Fitting an antibody to an acidic, partly hydrophobic protein surface

A surface that mixes carboxylates with exposed hydrophobic side chains poses a chemical problem: a binder must cover the nonpolar patches without stranding charges away from water. The strands and loops of this site, on a chromo domain-containing protein from Gemmatimonadota, presented that mixture to an antibody Fv. Every structure and outcome here came from computational prediction, and none was measured in a laboratory.

Target sequence: MKDATLGGYIREHERPPAFEGRDGDSYTVEIITELSDEGTWCAYLFFLRWEGDEPIGHVESEYLVEAATEAAVRAEVGKLTLHEVRRVLDGLVSG

Starting antibody: VH: EVQLVESGGGLIQPGGSLRLSCVVSGFTVSSYSMSWIRQAPGKGLEWVSVIFVIGLIVYADSVKGRFTISRDSSQNTLYLQMNSLRAEDTAVYYCARRRRYKEAWGQGTLVTVSS VL: DIQMTQSPSPLSASVGDRVTITCQASQDRYIKVNWYQQKPGKAPKLLIHDTRKLQAGVPSRFSGSGSGTDFTFTISSLQPEDIATYYCQQEYGFKRTFGGGTKVEIK

Co-folded model of the target and the binder:
Amino acid sequence: MKDATLGGYIREHERPPAFEGRDGDSYTVEIITELSDEGTWCAYLFFLRWEGDEPIGHVESEYLVEAATEAAVRAEVGKLTLHEVRRVLDGLVSG
Amino acid sequence: EVQLVESGGGLIQPGGSLRLSCVVSGFTVSSYSMSWIRQAPGKGLEWVSVIFVIGLIVYADSVKGRFTISRDSSQNTLYLQMNSLRAEDTAVYYCARRRRYKEAWGQGTLVTVSS
Amino acid sequence: DIQMTQSPSPLSASVGDRVTITCQASQDRYIKVNWYQQKPGKAPKLLIHDTRKLQAGVPSRFSGSGSGTDFTFTISSLQPEDIATYYCQQEYGFKRTFGGGTKVEIK
């Protein structure tokens, strides 16, 4: 059975996936794209931390992908498996 | 070239209202988390509000209920609507693009609340 | 909310001195801290984010460290152009609380 990807999960379920971080908190993830000051598109992950149904904080990754178009960086980050996304989150909340 | 230019400051009586604008260029206002920070004359920095890239909005307790942050992507502008102004709101107000490695600030606009 | 207590304030030092500024958080919340430099009449400039990571173009004499509730900003050899007020800022949750500032002056 093949690992689900971030992009595949969002398309299938029409919502962001949720994770439990190594800190024990619940997170949801969004792909953020931006046009850099250098004129290239970059993408990173924005994790929103939840306590029940209330957002209580966030963590953000470094830029993960750089490319010429927004569509390209979004698609490339969307290829991350959910396991890889979890590893990115755990690296941000390790302490 | 990234630029942030604040405007709309001025002299206002207590209880009055002002709307600050921050016109940005070199990036899209909705693509970044954006903040307002203020500095009273001769005093330190005080964070006022943030609108995160995902649309979540947070205020400092001192302004919650009186100030409203918003953005307009079509005009590439961040706003701060300030109501029920008090003397302690007197400050230079900065807008800032909030992103690791890519933080940028405007030059500020002075708001003076005085009788 | 997390309060940041910054010391010393003010600070006088000689050119070439090692300068150390500290910030103490009111709670241990896996906090990351930014450090800003502000010169009179200018907007603040971010020097260090994520407790220890230098912004591009920032001289290597500036450094940051710390964890838990105790965070330190260091200028290894003070230069005349480093005369400024320095602020820490916490990055936990959504709020970006600043310390009270440290004005660094030459003796």
């Amino acid at each position: 059975m093949k690992d689900a990807t971030l992009g595949g999960y969002i398309r299938e379920h029409e919502r962001p996936p949720a994770f439990e971080g190594r800190d024990g908190d619940s997170y949801t993830v969004e792909i953020i794209t931006e046009l850099s000051d250098e004129g290239t598109w970059c993408a990173y992950l924005f994790f929103l931390r939840w306590e029940g149904d209330e957002p209580i904080g966030h963590v953000e990754s470094e830029y993960l992908v750089e490319a010429a178009t927004e569509a390209a960086v979004r698609a490339e980050v969307g290829k991350l498996t959910l396991h890889e996304v979890r590893r990115v989150l755990d690296g941000l909340v390790s302490g | 070239e990234v630029q942030l230019v604040e405007s709309g400051g001025g002299l206002i009586q207590p209880g009055g209202s002002l709307r600050l604008s921050c016109v940005v260029s070199g990036f899209t206002v909705s693509s970044y988390s954006m903040s307002w920070i203020r500095q009273a004359p001769g005093k330190g920095l005080e964070w006022v509000s943030v609108i995160f890239v995902i649309g979540l909005i947070v205020y400092a307790d001192s302004v919650k209920g009186r100030f409203t942050i918003s953005r307009d992507s079509s005009q590439n502008t961040l706003y701060l609507q300030m109501n029920s102004l008090r003397a302690e709101d007197t400050a230079v107000y900065y807008c800032a693009r909030r992103r690791r490695y890519k933080e940028a600030w405007g030059q500020g606009t002075l708001v003076t609340v005085s009788s | 909310d997390i309060q940041m207590t910054q010391s010393p304030s003010p600070l006088s030092a000689s050119v070439g001195d090692r300068v150390t500024i500290t910030c103490q958080a009111s709670q241990d919340r896996y906090i990351k801290v930014n450090w800003y430099q502000q010169k009179p009449g200018k907007a603040p400039k971010l020097l260090i984010h994520d407790t220890r990571k230098l912004q591009a173009g920032v001289p290597s004499r500036f450094s940051g460290s710390g964890s838990g509730t105790d965070f330190t900003f260091t200028i290894s050899s003070l230069q005349p152009e480093d005369i400024a007020t320095y602020y820490c800022q916490q990055e936990y949750g959504f709020k970006r609380t600043f310390g009270g500032g440290t004005k660094v002056e030459i003796k």

Numbering is sequential along each chain. Antibody residues are marked HC (heavy chain) or LC (light chain), and unmarked residues belong to the target. Each design was built from and compared with the best so far, the incumbent.

The first design was HC Y32K + HC L56M + LC F94R. HC Y32 had packed against and hydrogen-bonded to E34, HC L56 had grazed L48, and LC F94, in CDR-L3, had lain across L48, P55, I56, G57 and H58. The result was a large predicted loss, with no reliable binding pose. A charge on that largely nonpolar patch may have been costly, but the mutations could not be judged separately.

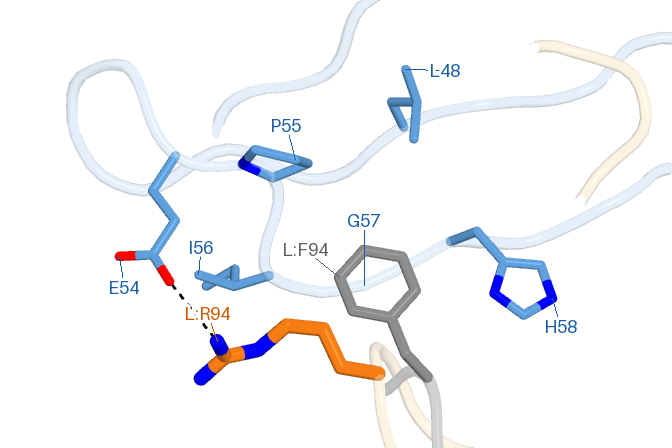
LC F94R near L48, P55, I56 and H58, with the old side chain gray, the new one orange and target residues blue. In every panel, a dashed line is a polar contact in that particular model; a bond that most other predictions lack is treated as absent in the text.

Next came HC K102R + LC K53H + LC F94D. HC K102 had rested on Y63, LC K53 had formed a salt bridge with E62, and LC F94 had covered the patch around P55. This design came out far behind in the prediction and could not be docked convincingly. Aspartate is expensive to bury and histidine is usually uncharged, so either could have contributed.

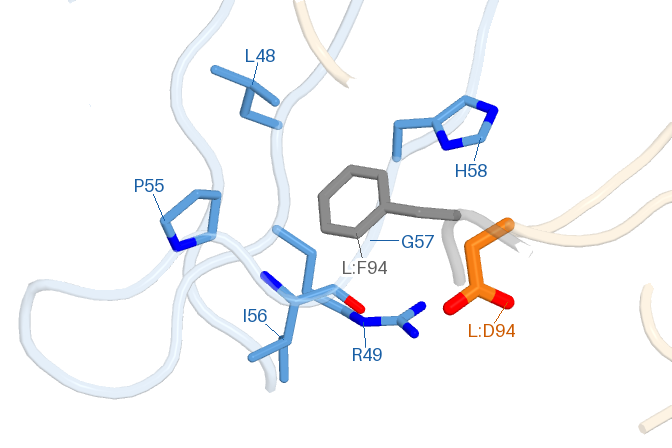
LC F94D beside L48, P55, I56 and H58.

HC R100Q replaced a CDR-H3 arginine that had paired with E62 and hydrogen-bonded to the E60 backbone. The mutation was predicted to be beneficial and entered the incumbent. Glutamine gave up both interactions and bonded to the S61 backbone instead. A shorter, neutral donor perhaps fitted this spot with less desolvation cost, and an exposed salt bridge can be worth little.

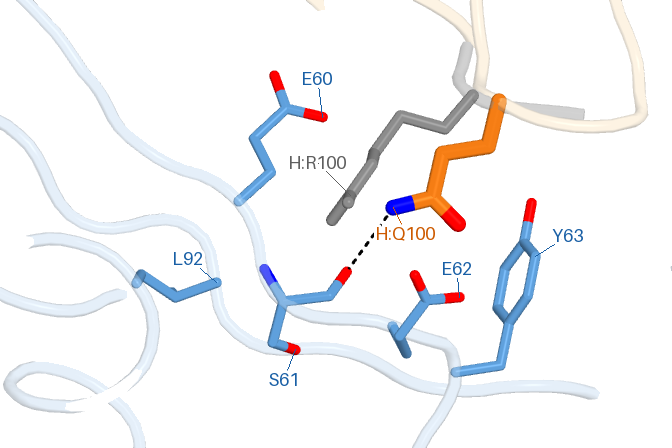
HC R100Q with E60, S61, E62 and Y63.

In LC Y30I + LC K32Y + LC T51A, the old tyrosine had packed on G95, the lysine had brushed L92, and the threonine had made no consistent contact. Predicted affinity rose, and all three mutations were kept. None of the new residues steadily touched the target, although LC E91 gained a hydrogen bond to H58 and LC Y92 left R49. The benefit may have come indirectly through loop shape, as the contacts did not clearly explain it.

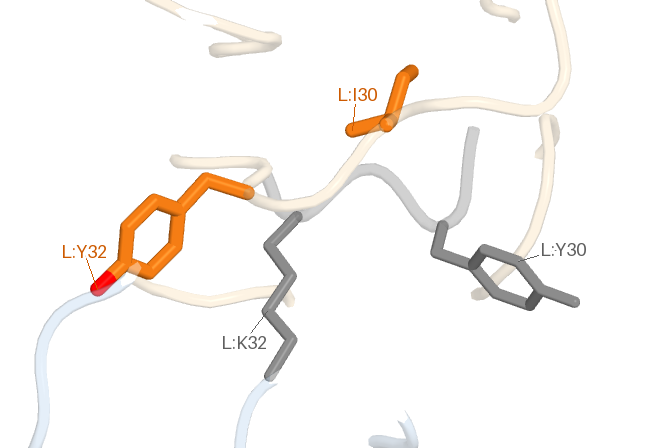
LC Y30I and LC K32Y, with the old binder overlaid on the new pose and no target residue close enough to draw.

HC F52Y + LC G93E altered a CDR-H2 ring that packed on F46 and H58 and a CDR-L3 glycine that skimmed I56, G57 and H58. The pair was predicted to be strongly deleterious, and no dependable pose emerged. The added hydroxyl was a modest change, whereas glutamate put bulk and charge where there had been no side chain, making it the likelier culprit.

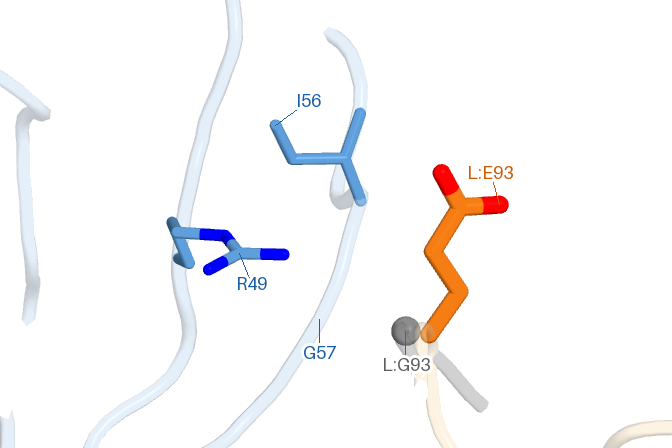
LC G93E near R49, I56 and G57, with the variant overlaid on the earlier design's pose.

The following design was HC Y32L + HC I54A + HC Y101F. HC Y32 had bonded to E34, HC I54 had packed on E30, F46 and L48, and HC Y101 had only grazed E62. Predicted affinity fell sharply, leaving the complex without a credible arrangement. Leucine lacks tyrosine's hydroxyl and alanine covers less surface than isoleucine, so two separate contacts may have suffered together.

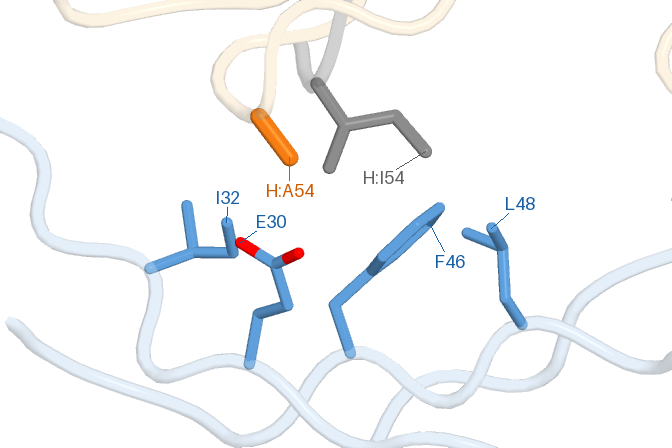
HC I54A facing E30, I32, F46 and L48.

HC Y32F + HC I54D + LC F94Y changed the partner of E34, the isoleucine over F46 and L48, and the ring beside P55. A large predicted loss followed, again without a trustworthy pose. The design removed a hydrogen-bond donor from a carboxylate and added polarity at two nonpolar contacts, with the new aspartate also near E30. Any of these could have mattered.

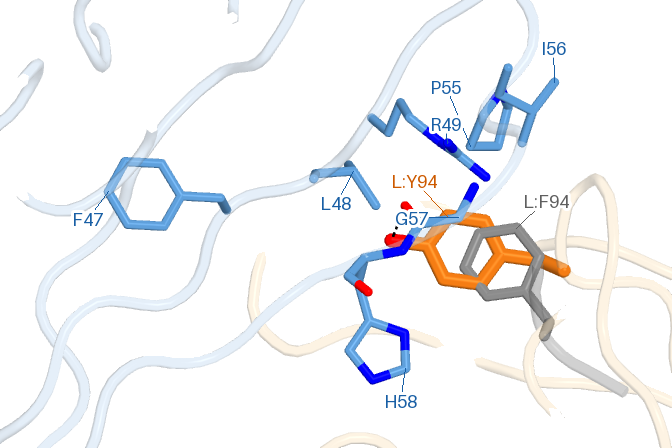
LC F94Y among L48, R49, P55, I56 and H58.

HC S31P + HC L56W replaced residues that had only lightly touched E34 and L48, respectively. The design was predicted to bind much more weakly. Tryptophan packed on P55, proline brushed T33 and HC Y101 settled on E62, but the bond from HC Y32 to E34 disappeared, as did the packing of HC F52 on F46 and HC I54 on E30. A stiffened CDR-H1 or an oversized ring may have displaced its neighbors.

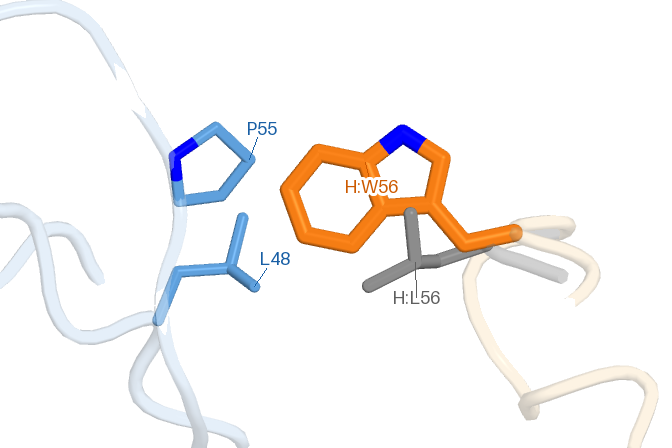
HC L56W with L48 and P55.

Then came HC I54T + HC K102F + LC F94L. HC I54 had covered E30, F46 and L48, HC K102 by now paired with E34 while resting on Y63, and LC F94 had spanned L48 and P55 through H58. The prediction put this design far behind and settled on no pose. Threonine is smaller and more polar than isoleucine, and phenylalanine cannot form a salt bridge, but no single cause could be assigned.

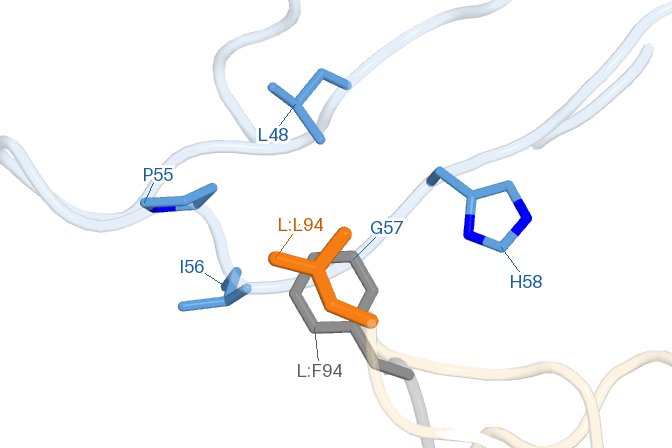
LC F94L alongside L48, P55, I56, G57 and H58.

In HC G26Y + HC R99K + LC Y92F, the glycine had grazed D37 and the tyrosine had lacked a steady partner. HC R99 had packed on Y44 and Y63, formed a salt bridge with E60, and hydrogen-bonded to Y63 and the S61 backbone. The combination was predicted to be strongly deleterious. Lysine retained only the Y63 packing, the new rings merely brushed D37 and R49, and HC K102 abandoned E34 and Y63 for E38. Charge alone probably could not replace arginine's flat guanidinium group, which can bond in several directions at once.

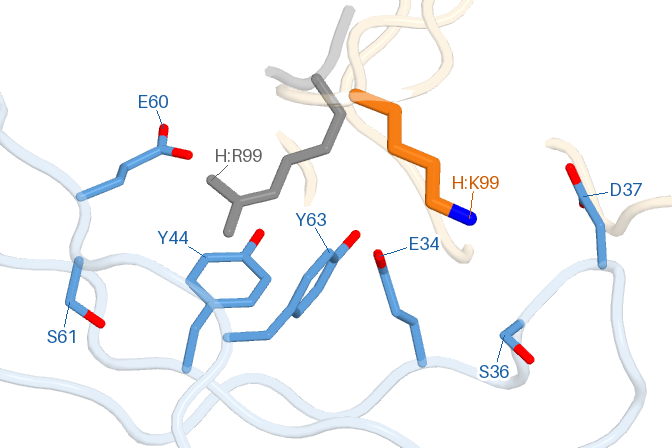
HC R99K with Y44, E60, S61 and Y63.

LC Y92E + LC G93N changed adjacent CDR-L3 residues, the first without a consistent contact and the second lying lightly against I56 through H58. Predicted affinity fell steeply. Glutamate made a salt bridge with R49 and asparagine grazed I56, but the antibody shifted, HC Y32 lost its bond to E34, and HC K102 lost E34 and Y63. The new ion pair apparently did not pay for the disruption elsewhere.

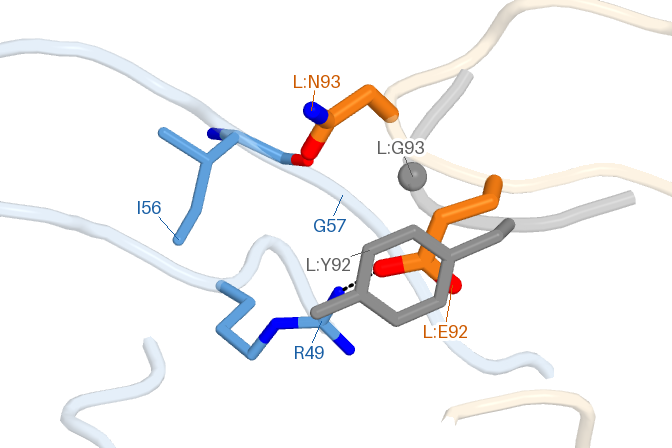
LC Y92E and LC G93N near R49, I56 and G57.

HC G26R + HC V53L + HC I54M replaced the glycine near D37, a valine packed on I32 and F46, and the isoleucine on E30, F46 and L48. This brought a large predicted loss and no convincing complex. Both CDR-H2 replacements remained hydrophobic, so the compact, beta-branched shape of the originals may have mattered, though the arginine could also have been responsible.

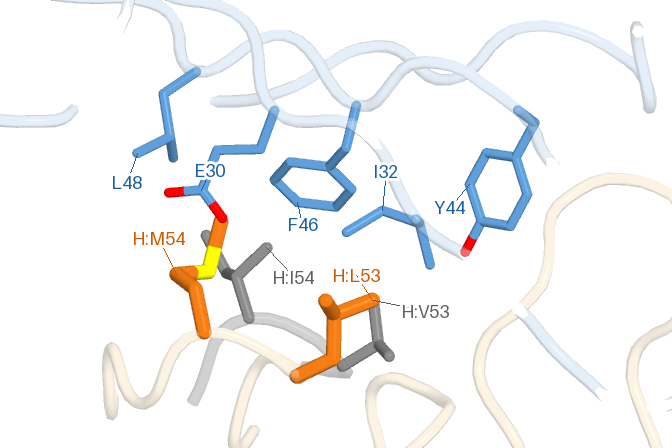
HC V53L and HC I54M facing E30, I32, F46 and L48.

HC V53W + HC R99L + LC G93V altered the valine on I32 and F46, the arginine linking Y44, E60, S61 and Y63, and the glycine beside G57. The design was predicted to bind far more weakly, with its placement unresolved. Leucine could not reproduce the arginine's polar bonds, and the other mutations plausibly crowded their surroundings.

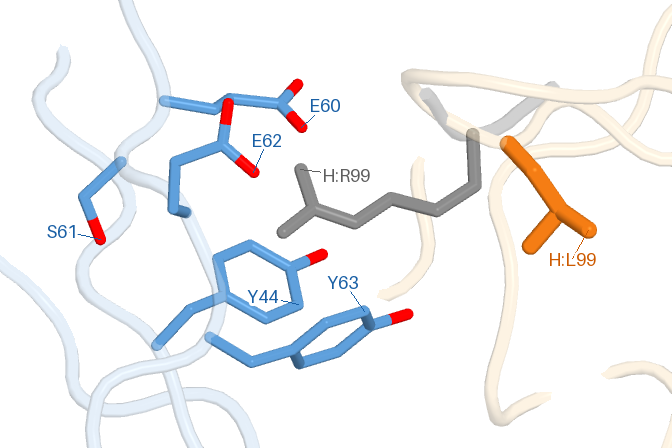
HC R99L near Y44, E60, S61 and Y63, with the variant overlaid on the earlier design's pose.

In HC K102L + LC R29I + LC G93N, the lysine had engaged E34 and Y63, the arginine had no steady contact, and the glycine had skimmed I56 through H58. The design came out behind in the prediction. Neither new aliphatic residue held the target, while asparagine hydrogen-bonded to R49. In a shifted pose, HC Q100 engaged S61 and Y63 and LC I30 reached V93, but HC Y32 lost its E34 bond and HC V53 left I32 and F46. Both designs containing LC G93N had moved, suggesting that this side chain disturbed the fit.

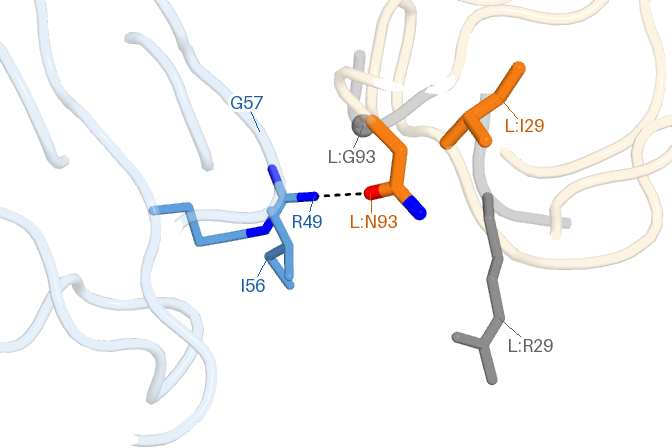
LC R29I and LC G93N, with R49, I56 and G57.

HC F52Y + LC F94L changed the ring on F46 and H58 and the ring spanning L48 and P55 through H58. The result was a predicted gain, and the pair joined the incumbent. Tyrosine preserved its predecessor's packing, while leucine covered P55, I56 and G57 and made a backbone-to-backbone hydrogen bond with I56. HC L56 reached P55, LC Y32 reached V59 and HC Q100 bonded to the S61 backbone, although LC E91 lost its earlier bond to H58. The smaller leucine may have let the loop sit closer, but neither mutation was tested alone. Both had appeared in earlier predicted losses, which now pointed toward their companions in those designs.

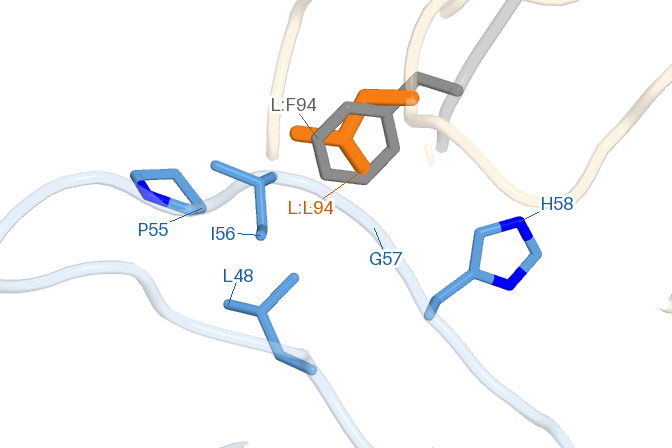
LC F94L against L48, P55, I56, G57 and H58.

HC Y52A removed the ring that packed on F46 and H58. Predicted affinity fell drastically, and no reliable pose remained. Since phenylalanine and tyrosine had both supported this contact, this lone mutation suggested that the ring itself was needed.

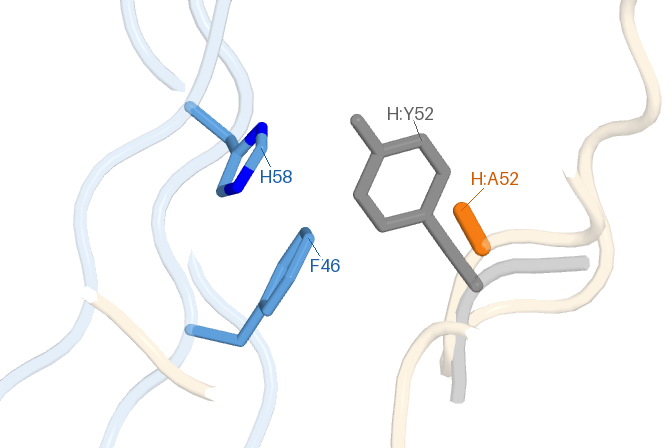
HC Y52A opposite F46 and H58.

The best design overall carried HC F52Y + HC R100Q + LC Y30I + LC K32Y + LC T51A + LC F94L. It was predicted to bind far more tightly than the starting antibody, with a confidently modelled interface.

Final antibody: VH: EVQLVESGGGLIQPGGSLRLSCVVSGFTVSSYSMSWIRQAPGKGLEWVSVIYVIGLIVYADSVKGRFTISRDSSQNTLYLQMNSLRAEDTAVYYCARRRQYKEAWGQGTLVTVSS VL: DIQMTQSPSPLSASVGDRVTITCQASQDRIIYVNWYQQKPGKAPKLLIHDARKLQAGVPSRFSGSGSGTDFTFTISSLQPEDIATYYCQQEYGLKRTFGGGTKVEIK

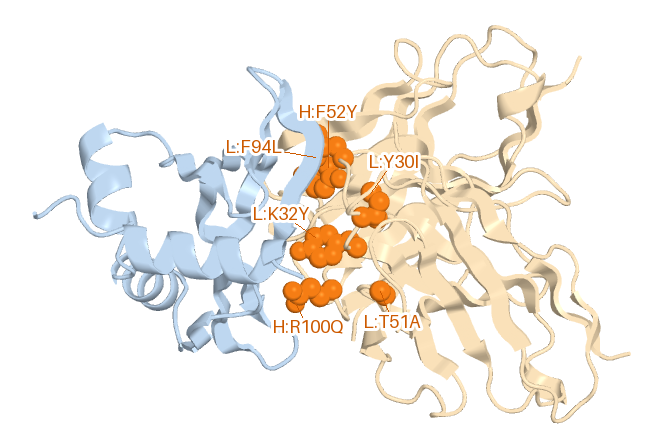
The final complex, with the target pale blue, the binder pale orange and side chains that differ from the start as orange spheres.

The predictions favored hydrophobic cover over the target's strands: an aromatic ring at HC 52 for F46 and H58, valine and isoleucine at HC 53 and HC 54 for I32, F46 and L48, and leucine at LC 94 along P55 through G57, with glycine beside it at LC 93. For the acidic surroundings they favored HC Y32 and HC K102 at E34, HC R99 among Y44, E60, S61 and Y63, LC K53 at E62, and neutral glutamine at HC 100. Only the preferences at HC 52 and HC 100 rested on single mutations, so the others were less certain. The predictions argued against removing the HC 52 ring, putting charge on the hydrophobic patches, enlarging LC G93, or gaining a peripheral contact at the expense of those with E34 and F46.